# Edits to a minibinder against a NodB homology domain-containing protein

The target was a bacterial NodB homology domain-containing protein.

Target sequence: MQETNNHLFLFSVDLEDVRLRVENGLSYKARVEALVDRYLEFLDSYDSTATFFTVGGIPKYYPSLIEKIVSQGHEIACHSSEHKAVVNQTKEEFKDDVSRNMESLYNAGAKEIKGYRAPTFSVTPKTLWVYEVLSELGITYSSSVLPAKNPLYGWESFGEHPKKMNSDIWEIPITLRKSSLFKVPFSGGVYFRFLPFYFVKKSFAFRFSNGSAVTSYFHPYDIDLDQERFMHPEINDSPIYNYLMYYNRKKVFSRLHKIMTTFKPKIITYKSYVSSLELENNSNIAS

Starting binder sequence: NKDDAKALLSFLLVFVKEAEKEGDEDAKDFKKLVEFVKRKYNIDDDDVSKDDVKKFKKYLNKGS

Co-folded model of the target and the binder:
Amino acid sequence: MQETNNHLFLFSVDLEDVRLRVENGLSYKARVEALVDRYLEFLDSYDSTATFFTVGGIPKYYPSLIEKIVSQGHEIACHSSEHKAVVNQTKEEFKDDVSRNMESLYNAGAKEIKGYRAPTFSVTPKTLWVYEVLSELGITYSSSVLPAKNPLYGWESFGEHPKKMNSDIWEIPITLRKSSLFKVPFSGGVYFRFLPFYFVKKSFAFRFSNGSAVTSYFHPYDIDLDQERFMHPEINDSPIYNYLMYYNRKKVFSRLHKIMTTFKPKIITYKSYVSSLELENNSNIAS
Amino acid sequence: NKDDAKALLSFLLVFVKEAEKEGDEDAKDFKKLVEFVKRKYNIDDDDVSKDDVKKFKKYLNKGS
């Protein structure tokens, strides 16, 4: 019989400044620091810490933001230097990219880096070598797999549960809910804003009722009500999909507060969650 | 672009009826979005298929 807080919510931010990946993007207003402050205020209001998967541009342009996040007890993890899909890199390019990401984060004040999240969930069976490289760099977990069929990046056979991969690296797959047509994310990115709330709420309930943790992937731009209109990267220049990138941003925090009041989940860092997985795993081996 | 709009529309249509049935406060906004897409790209409900929704799935992986 578990305590009342066995509902685990792995709150995380893919910490990017999307302007850095847009033509003439630096001509737009910088809002990342203020947007992160809103996430930090949300977390503080629930006496919670979370994980910030941080791309290389952040420590370069906002080193004091790294110090702020660390000083409040949150986890800093890697999100690559260049935000490039793993399947488009060689093993050597990947190692160099993550190494530079780690170095820049340490130089900006990160104390410990144990996690990695691939851009666009781009770890697939074709890139299993990722886990060896991450292990060599001292990383102990990844949250980089979309466990669904997808013509771009998907690894359906991975399944819904964390796994310890060959190089003693844990992979924590993106949380999905099966719908009538396909598996759907519900706790991050466009989906958290775009899906009707009844479905989001039922999806949290379903995962918690099965004793599963719920993962997430929010972004600074997910709460930016003032962001200028430009074509976001990695959406094939689709005007309709670009419309979705802006859709319903004003509802993120109200939805998060409703999730917190309804389920009273415990928000924990990915590092802390992985520690609990290691304890369970070691207990099973020792038996 | 019309293929992208069909993909989005097919996805929205999956949830519109269920959102209305559940009394979801977002149902009205979904209907507005459906009508917006239909009008802008001149698409009728009959123009969308289940295969169109699979095309939309690949776009929702982006941006992370």
């Amino acid at each position: 019989m578990q305590e009342t807080n066995n509902h685990l919510f792995l709150f995380s931010v893919d910490l990017e400044d999307v302007r850095l990946r847009v033509e003439n993007g630096l001509s737009y207003k910088a809002r990342v620091e203020a947007l992160v402050d809103r996430y930090l205020e949300f977390l503080d209001s629930y006496d919670s810490t979370a994980t910030f998967f941080t791309v290389g541009g952040i420590p370069k342009y906002y080193p004091s933001l790294i110090e702020k996040i660390v000083s409040q007890g949150h986890e800093i993890a890697c999100h690559s230097s260049e935000h490039k899909a793993v399947v488009n890199q060689t093993k050597e390019e990947f190692k160099d990219d993550v190494s530079r990401n780690m170095e820049s984060l340490y130089n900006a004040g990160a104390k410990e880096i144990k996690g990695y999240r691939a851009p666009t969930f781009s770890v697939t069976p074709k890139t299993l070598w990722v886990y060896e490289v991450l292990s060599e760099l001292g990383i102990t977990y990844s949250s980089s797999v979309l466990p669904a069929k997808n013509p771009l990046y998907g690894w359906e056979s991975f399944g819904e549960h964390p796994k310890k991969m060959n190089s003693d690296i844990w992979e924590i797959p993106i949380t999905l809910r099966k719908s009538s047509l396909f598996k759907v994310p519900f706790s991050g990115g466009v989906y958290f804003r775009f899906l009707p709330f009844y479905f989001v709420k039922k999806s949290f309930a379903f995962r918690f009722s099965n004793g599963s943790a719920v993962t997430s992937y929010f972004h600074p731009y997910d709460i930016d009500l003032d962001q200028e209109r430009f074509m976001h990267p990695e959406i094939n220049d689709s005007p309709i999909y670009n419309y979705l990138m802006y859709y319903n941003r004003k509802k993120v925090f109200s939805r998060l507060h409703k999730i917190m009041t309804t389920f009273k989940p415990k928000i924990i860092t990915y590092k802390s969650y992985v520690s609990s997985l290691e304890l369970e795993n070691n207990s099973n081996i020792a038996s | 672009n019309k293929d992208d709009a069909k993909a989005l529309l097919s996805f929205l249509l999956v949830f519109v009826k269920e959102a209305e049935k559940e009394g979801d406060e977002d149902a009205k906004d979904f209907k507005k979005l459906v009508e917006f897409v239909k009008r802008k790209y001149n698409i009728d409900d009959d123009d969308v298929s289940k295969d169109d929704v699979k095309k939309f799935k690949k776009y929702l992986n982006k941006g992370s």

All structures and changes in binding described here came from prediction, not measurement.

Trial 1. E22T and L60A left the modelled interaction essentially unchanged. In the binder's first helix, Thr22 gave up a salt bridge to target Lys202 and most of its contact with Tyr198. In the third helix, Leu60 had only grazed target Tyr191, whereas Ala60 hydrogen-bonded to it through the backbone and lay against Leu146 and Pro185. Losses and gains may have cancelled. The starting design remained the template.

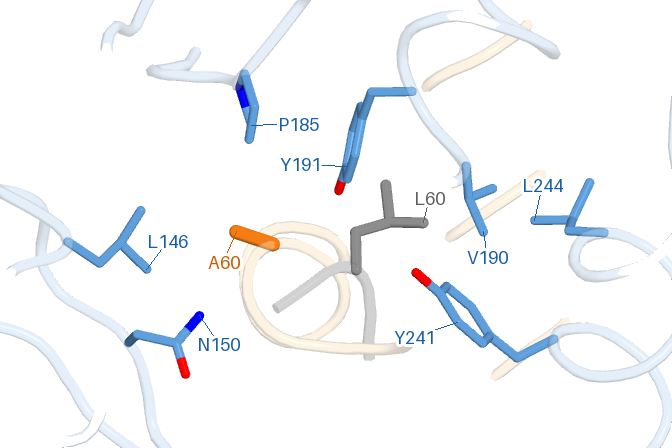
L60A near target Leu146, Pro185 and Tyr191, with the old side chain gray, the new one orange and target residues blue. Here and below, any dashes link polar atoms that lie close in one sampled model; some don't hold up in repeat predictions, and the text doesn't count them.

Trial 2. L33M made the modelled interaction much stronger. Leu33, in the binder's second helix, had rested on target Tyr243 and Tyr247; methionine kept Tyr247 and reached Phe194 in place of Tyr243. Its flexible, unbranched chain probably fitted better between these aromatic rings. Binder Val14 and Phe15 also gained contact with target Phe182. This design became the template.

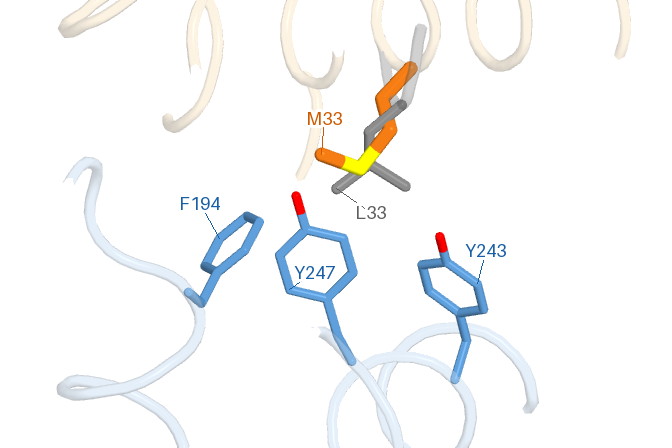
L33M with target Phe194, Tyr243 and Tyr247.

Trial 3. With E18P, K54M and L60M, the modelled interaction grew stronger. Pro18, in the first helix, lost glutamate's salt bridge to target Lys202 and scarcely reached Tyr198. In the third helix, Met54 met target Lys149 and Pro151, where lysine had made no lasting contact. Met60 retained target Val190 and Tyr191 but not Tyr241, all of which Leu60 had touched in the template. The new packing at position 54 may have helped, though no edit was isolated. All three were carried forward.

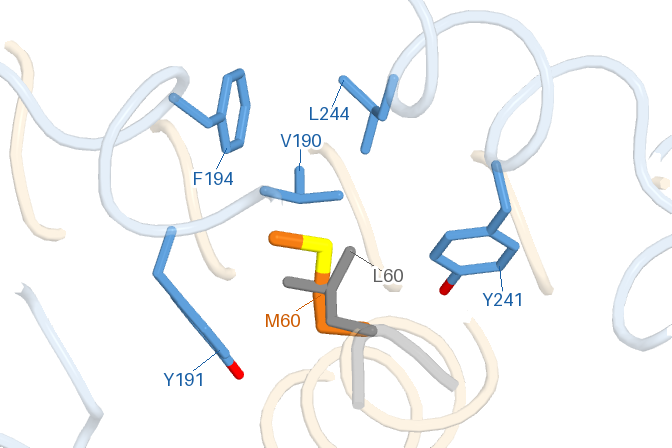
L60M with target Val190, Tyr191 and Tyr241.

Trial 4. D4V, F11W and M60V weakened the modelled interaction. Near the binder's N-terminus, Val4 still touched target Ile240 and Tyr241 but could not reproduce aspartate's hydrogen bond to Ser238. Trp11, in the first helix, kept target Tyr191, Phe194 and Leu195 while exchanging Phe182 for Val184. Val60 added target Tyr241. The lost hydrogen bond or the bulkier ring could have been responsible, and the template was retained.

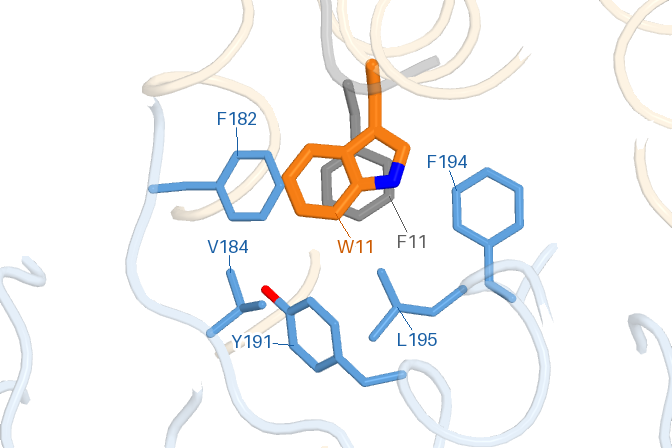
F11W among target Phe182, Val184, Tyr191, Phe194 and Leu195.

Trial 5. F56P, K57E and K62Q, all in the third helix, gave a weaker modelled interaction. Phe56 had nestled against target Phe194, Tyr241 and Leu244; proline offered only a backbone hydrogen bond to Tyr191. Glu57 touched target Ala148 but lost the hydrogen bonds to Asn150 and the Lys183 backbone. Gln62 kept target Ile235 while leaving Leu152 and Glu234. Replacing an aromatic ring with a helix-disrupting residue was one plausible cause. None was kept.

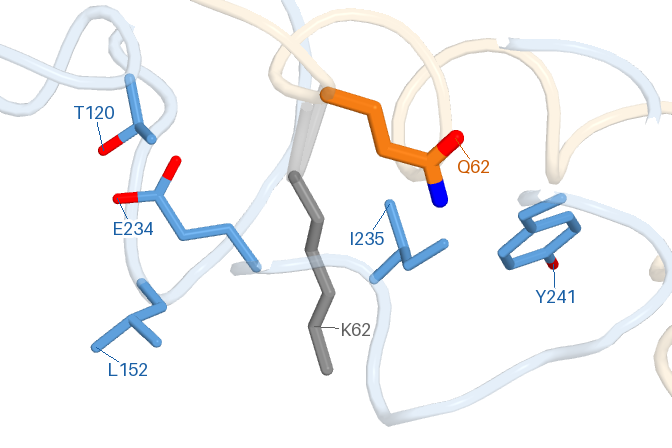
K62Q near target Leu152, Glu234 and Ile235.

Trial 6. After L12P and D26Q, the modelled interaction was about as strong as before. Pro12, in the first helix, touched target Phe194 as leucine had. In the second helix, Asp26 had formed a salt bridge with target Arg255 and a hydrogen bond to the Phe197 backbone. Glutamine instead hydrogen-bonded to Arg255, Tyr247 and the Phe194 backbone, still resting on Pro196. Neutral polar bonds apparently could stand in for the charge pair. The template did not change.

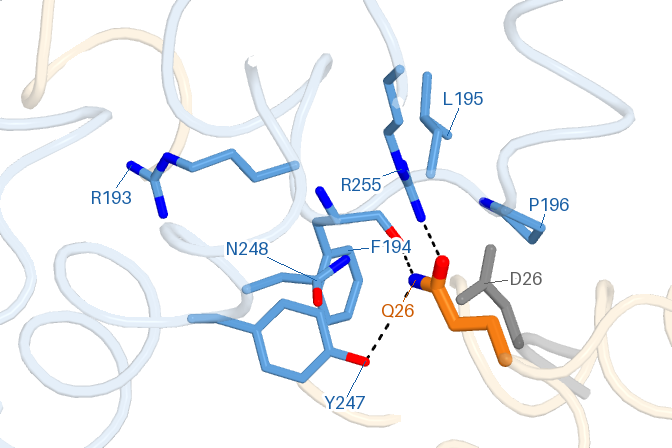
D26Q with target Phe194, Pro196, Tyr247 and Arg255.

Trial 7. P18W made the modelled interaction much weaker. Proline had only brushed target Tyr198, while tryptophan spread over Pro196, Tyr198 and Phe199. Elsewhere in the first helix, however, binder Leu8 lost target Phe194, Phe11 lost Tyr191 and Ala19 lost Pro196. The large ring seemed to win its own contacts by shifting the helix away from others. The edit was discarded.

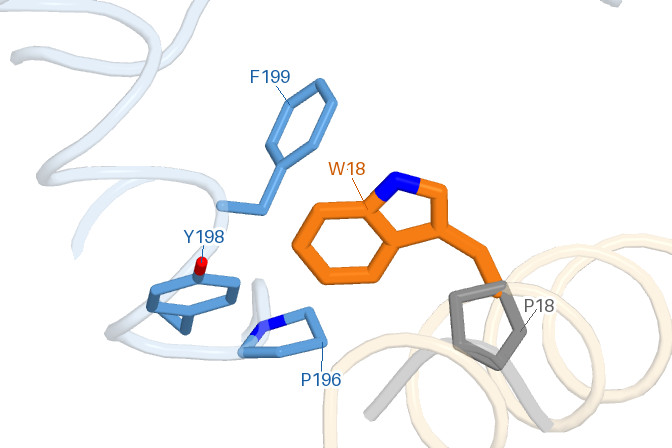
P18W beside target Pro196, Tyr198 and Phe199.

Trial 8. A19F, K58I and M60I greatly weakened the modelled interaction. Phe19, in the first helix, exchanged alanine's contact with target Pro196 for Phe199, keeping Tyr198. In the third helix, Ile58 lost lysine's packing on target Pro151 and Leu152, and Ile60 moved from Val190 toward Leu146 and Pro185 while staying on Tyr191. Bulk at position 19 or the shorter reach at 58 may have unsettled the fit. The template stood.

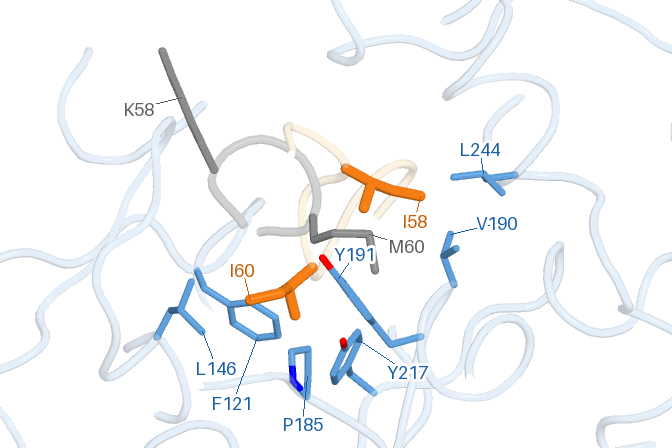
M60I and K58I, with the old binder laid onto the new pose, and target Leu146, Pro185, Val190 and Tyr191.

Trial 9. The modelled interaction became far weaker with L12R, F56M and K57A. Arg12 found no stable partner where leucine had touched target Phe194. Met56 kept Phe194 but lost target Tyr241 and Leu244. Ala57 preserved the backbone hydrogen bond to target Asn150 but had no amine to bond with the Lys183 backbone. Every edit removed contact, so the cost could not be assigned to one, and all were dropped.

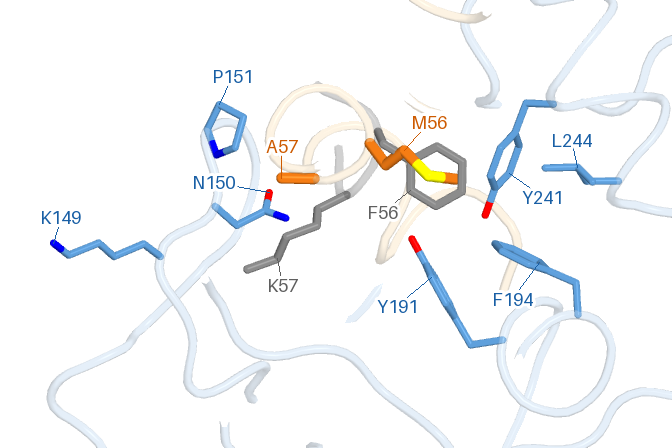
F56M and K57A with target Asn150, Phe194, Tyr241 and Leu244.

Trial 10. M33K alone weakened the modelled interaction. Lysine lay along target Tyr247 and hydrogen-bonded to it, but no longer reached Phe194. Although similarly long and flexible, it ended in a charge, which presumably suited this aromatic patch less well than methionine's nonpolar tip. Met33 stayed in the template.

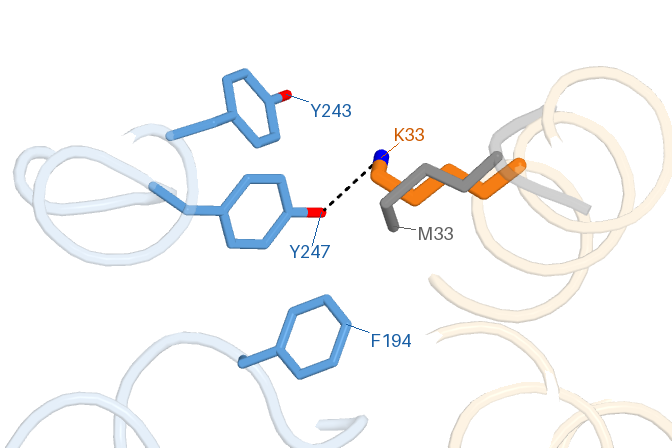
M33K with target Phe194, Tyr243 and Tyr247.

Trial 11. M33L and K57I produced no appreciable change in the modelled interaction. Leu33 touched only target Tyr243, giving up Phe194 and Tyr247. Ile57 traded lysine's hydrogen bonds for nonpolar contact with target Phe182 and Val184. Given the advantage of methionine in trial 2, isoleucine may have offset a loss at position 33, but it was not tried alone. Neither edit was adopted.

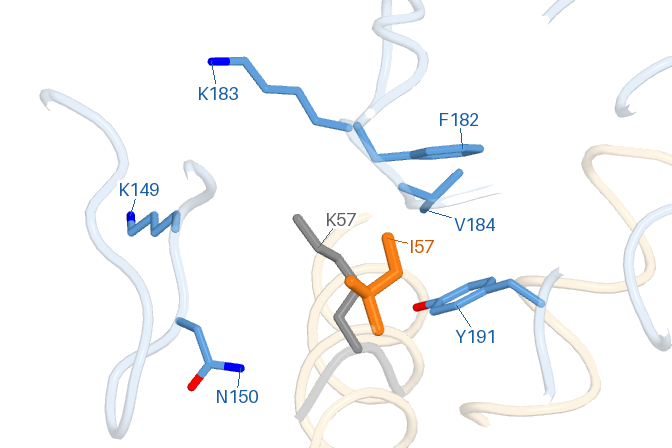
K57I near target Asn150, Phe182, Lys183 and Val184.

Trial 12. F11T and L12T left the modelled interaction much weaker. Binder Phe11 had spanned target Phe182, Tyr191, Phe194 and Leu195; threonine reached only Phe194, and Thr12 hardly touched that ring. These short, polar side chains probably could not cover the hydrophobic surface. Since proline had been tolerated at position 12, the loss of Phe11 was the likelier cause, though unproven. The template was kept.

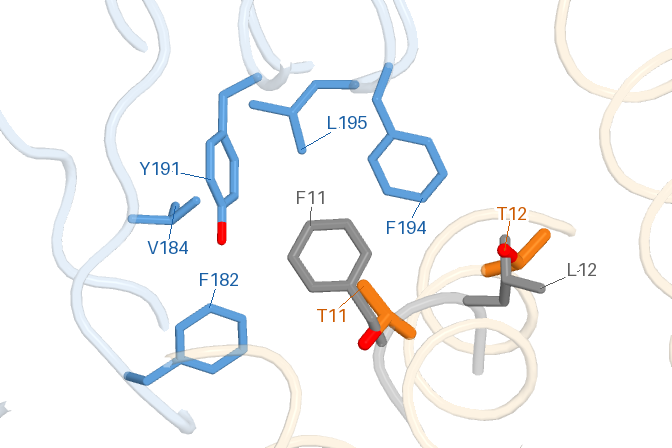
F11T and L12T with target Phe182, Tyr191, Phe194 and Leu195.

Trial 13. N61Q and S64M strengthened the modelled interaction. Asn61, in the third helix, had only skimmed the neighbouring target loops. Glutamine, one methylene longer, hydrogen-bonded to Asn150 and the backbones of Thr120, Phe121 and Tyr153, and packed against Leu146 and Leu152. At the binder's C-terminus, Met64 lost serine's backbone hydrogen bond to target Thr120 but kept Phe121 and added Pro185 and Tyr217. Greater reach plausibly helped at both positions, and the pair entered the template.

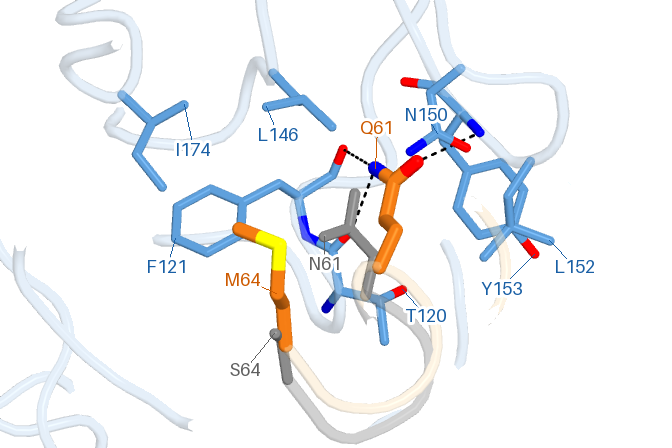
N61Q and S64M with target Thr120, Phe121, Leu146, Asn150, Leu152 and Tyr153.

Trial 14. K58F and M60F resulted in a weaker modelled interaction. Phe58 touched target Pro151 and Leu152, as lysine had, and Phe60 added target Phe194 and Leu244 to Val190 and Tyr191. These contacts did not explain the decline. The rings may have displaced the third helix, since binder Met54 lost target Lys149 and Tyr59 lost its hydrogen bond to Asp237. Both edits were set aside.

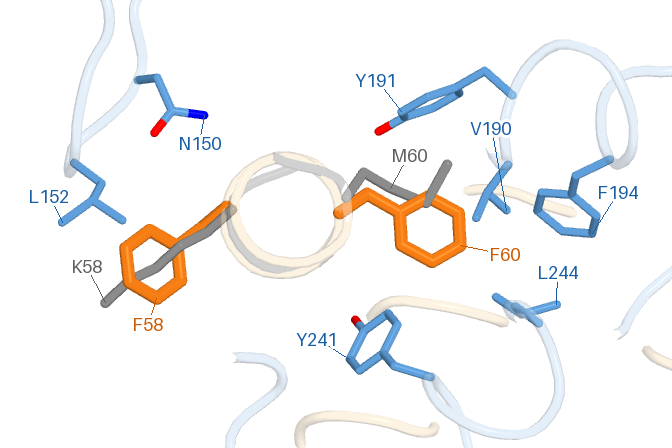
M60F and K58F with target Leu152, Val190, Tyr191, Phe194 and Leu244.

Trial 15. With M33W and Q61V, the modelled interaction weakened sharply. Trp33 added target Tyr243 and Leu244 to methionine's partners. Val61, short and nonpolar, lost all of glutamine's hydrogen bonds and made only glancing contact with the target loops. That loss was a likely cause, although crowding by tryptophan could not be excluded. The template was retained.

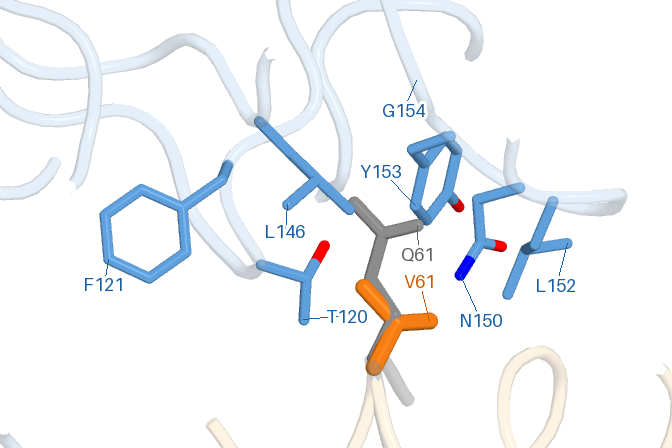
Q61V with target Thr120, Phe121, Asn150 and Tyr153.

The best design was that of trial 13, carrying E18P, L33M, K54M, L60M, N61Q and S64M. Its modelled interaction was much stronger than that of the starting binder, and its interface was predicted with confidence.

Final binder sequence: NKDDAKALLSFLLVFVKPAEKEGDEDAKDFKKMVEFVKRKYNIDDDDVSKDDVMKFKKYMQKGM

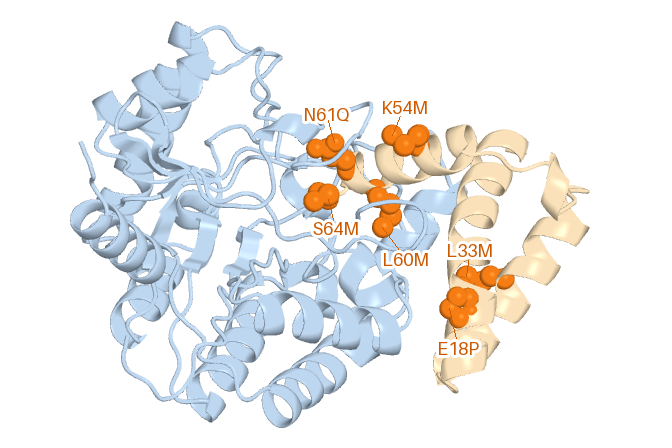
The final complex, with the target pale blue, the binder pale orange and side chains that differ from the start as orange spheres.

The predictions favored nonpolar cover for the target's surface around Phe182, Tyr191, Phe194 and Pro196, supplied by binder Phe11, Phe15, Phe30 and Phe56. The clearest single preference was for methionine at position 33, bridging target Phe194 and Tyr247. At the binder's C-terminal end, they favored glutamine at 61 to reach the target's loop backbones, together with methionine at 64. Methionines at 54 and 60 were also part of a favored combination. Binder Asp4, Glu22, Asp26 and Lys57 supplied polar contacts, although replacements at 22, 26 and 57 were tolerated in some combinations.

The predictions argued against tryptophan at binder position 18 and lysine at 33. Less certainly, because the edits came in groups, they disfavored replacing Phe11 or Phe56, shortening Gln61, placing arginine at 12, or putting large rings at 19, 58 and 60. Overall, they favored side chains that reached the target without dislodging their neighbours over those that simply added bulk.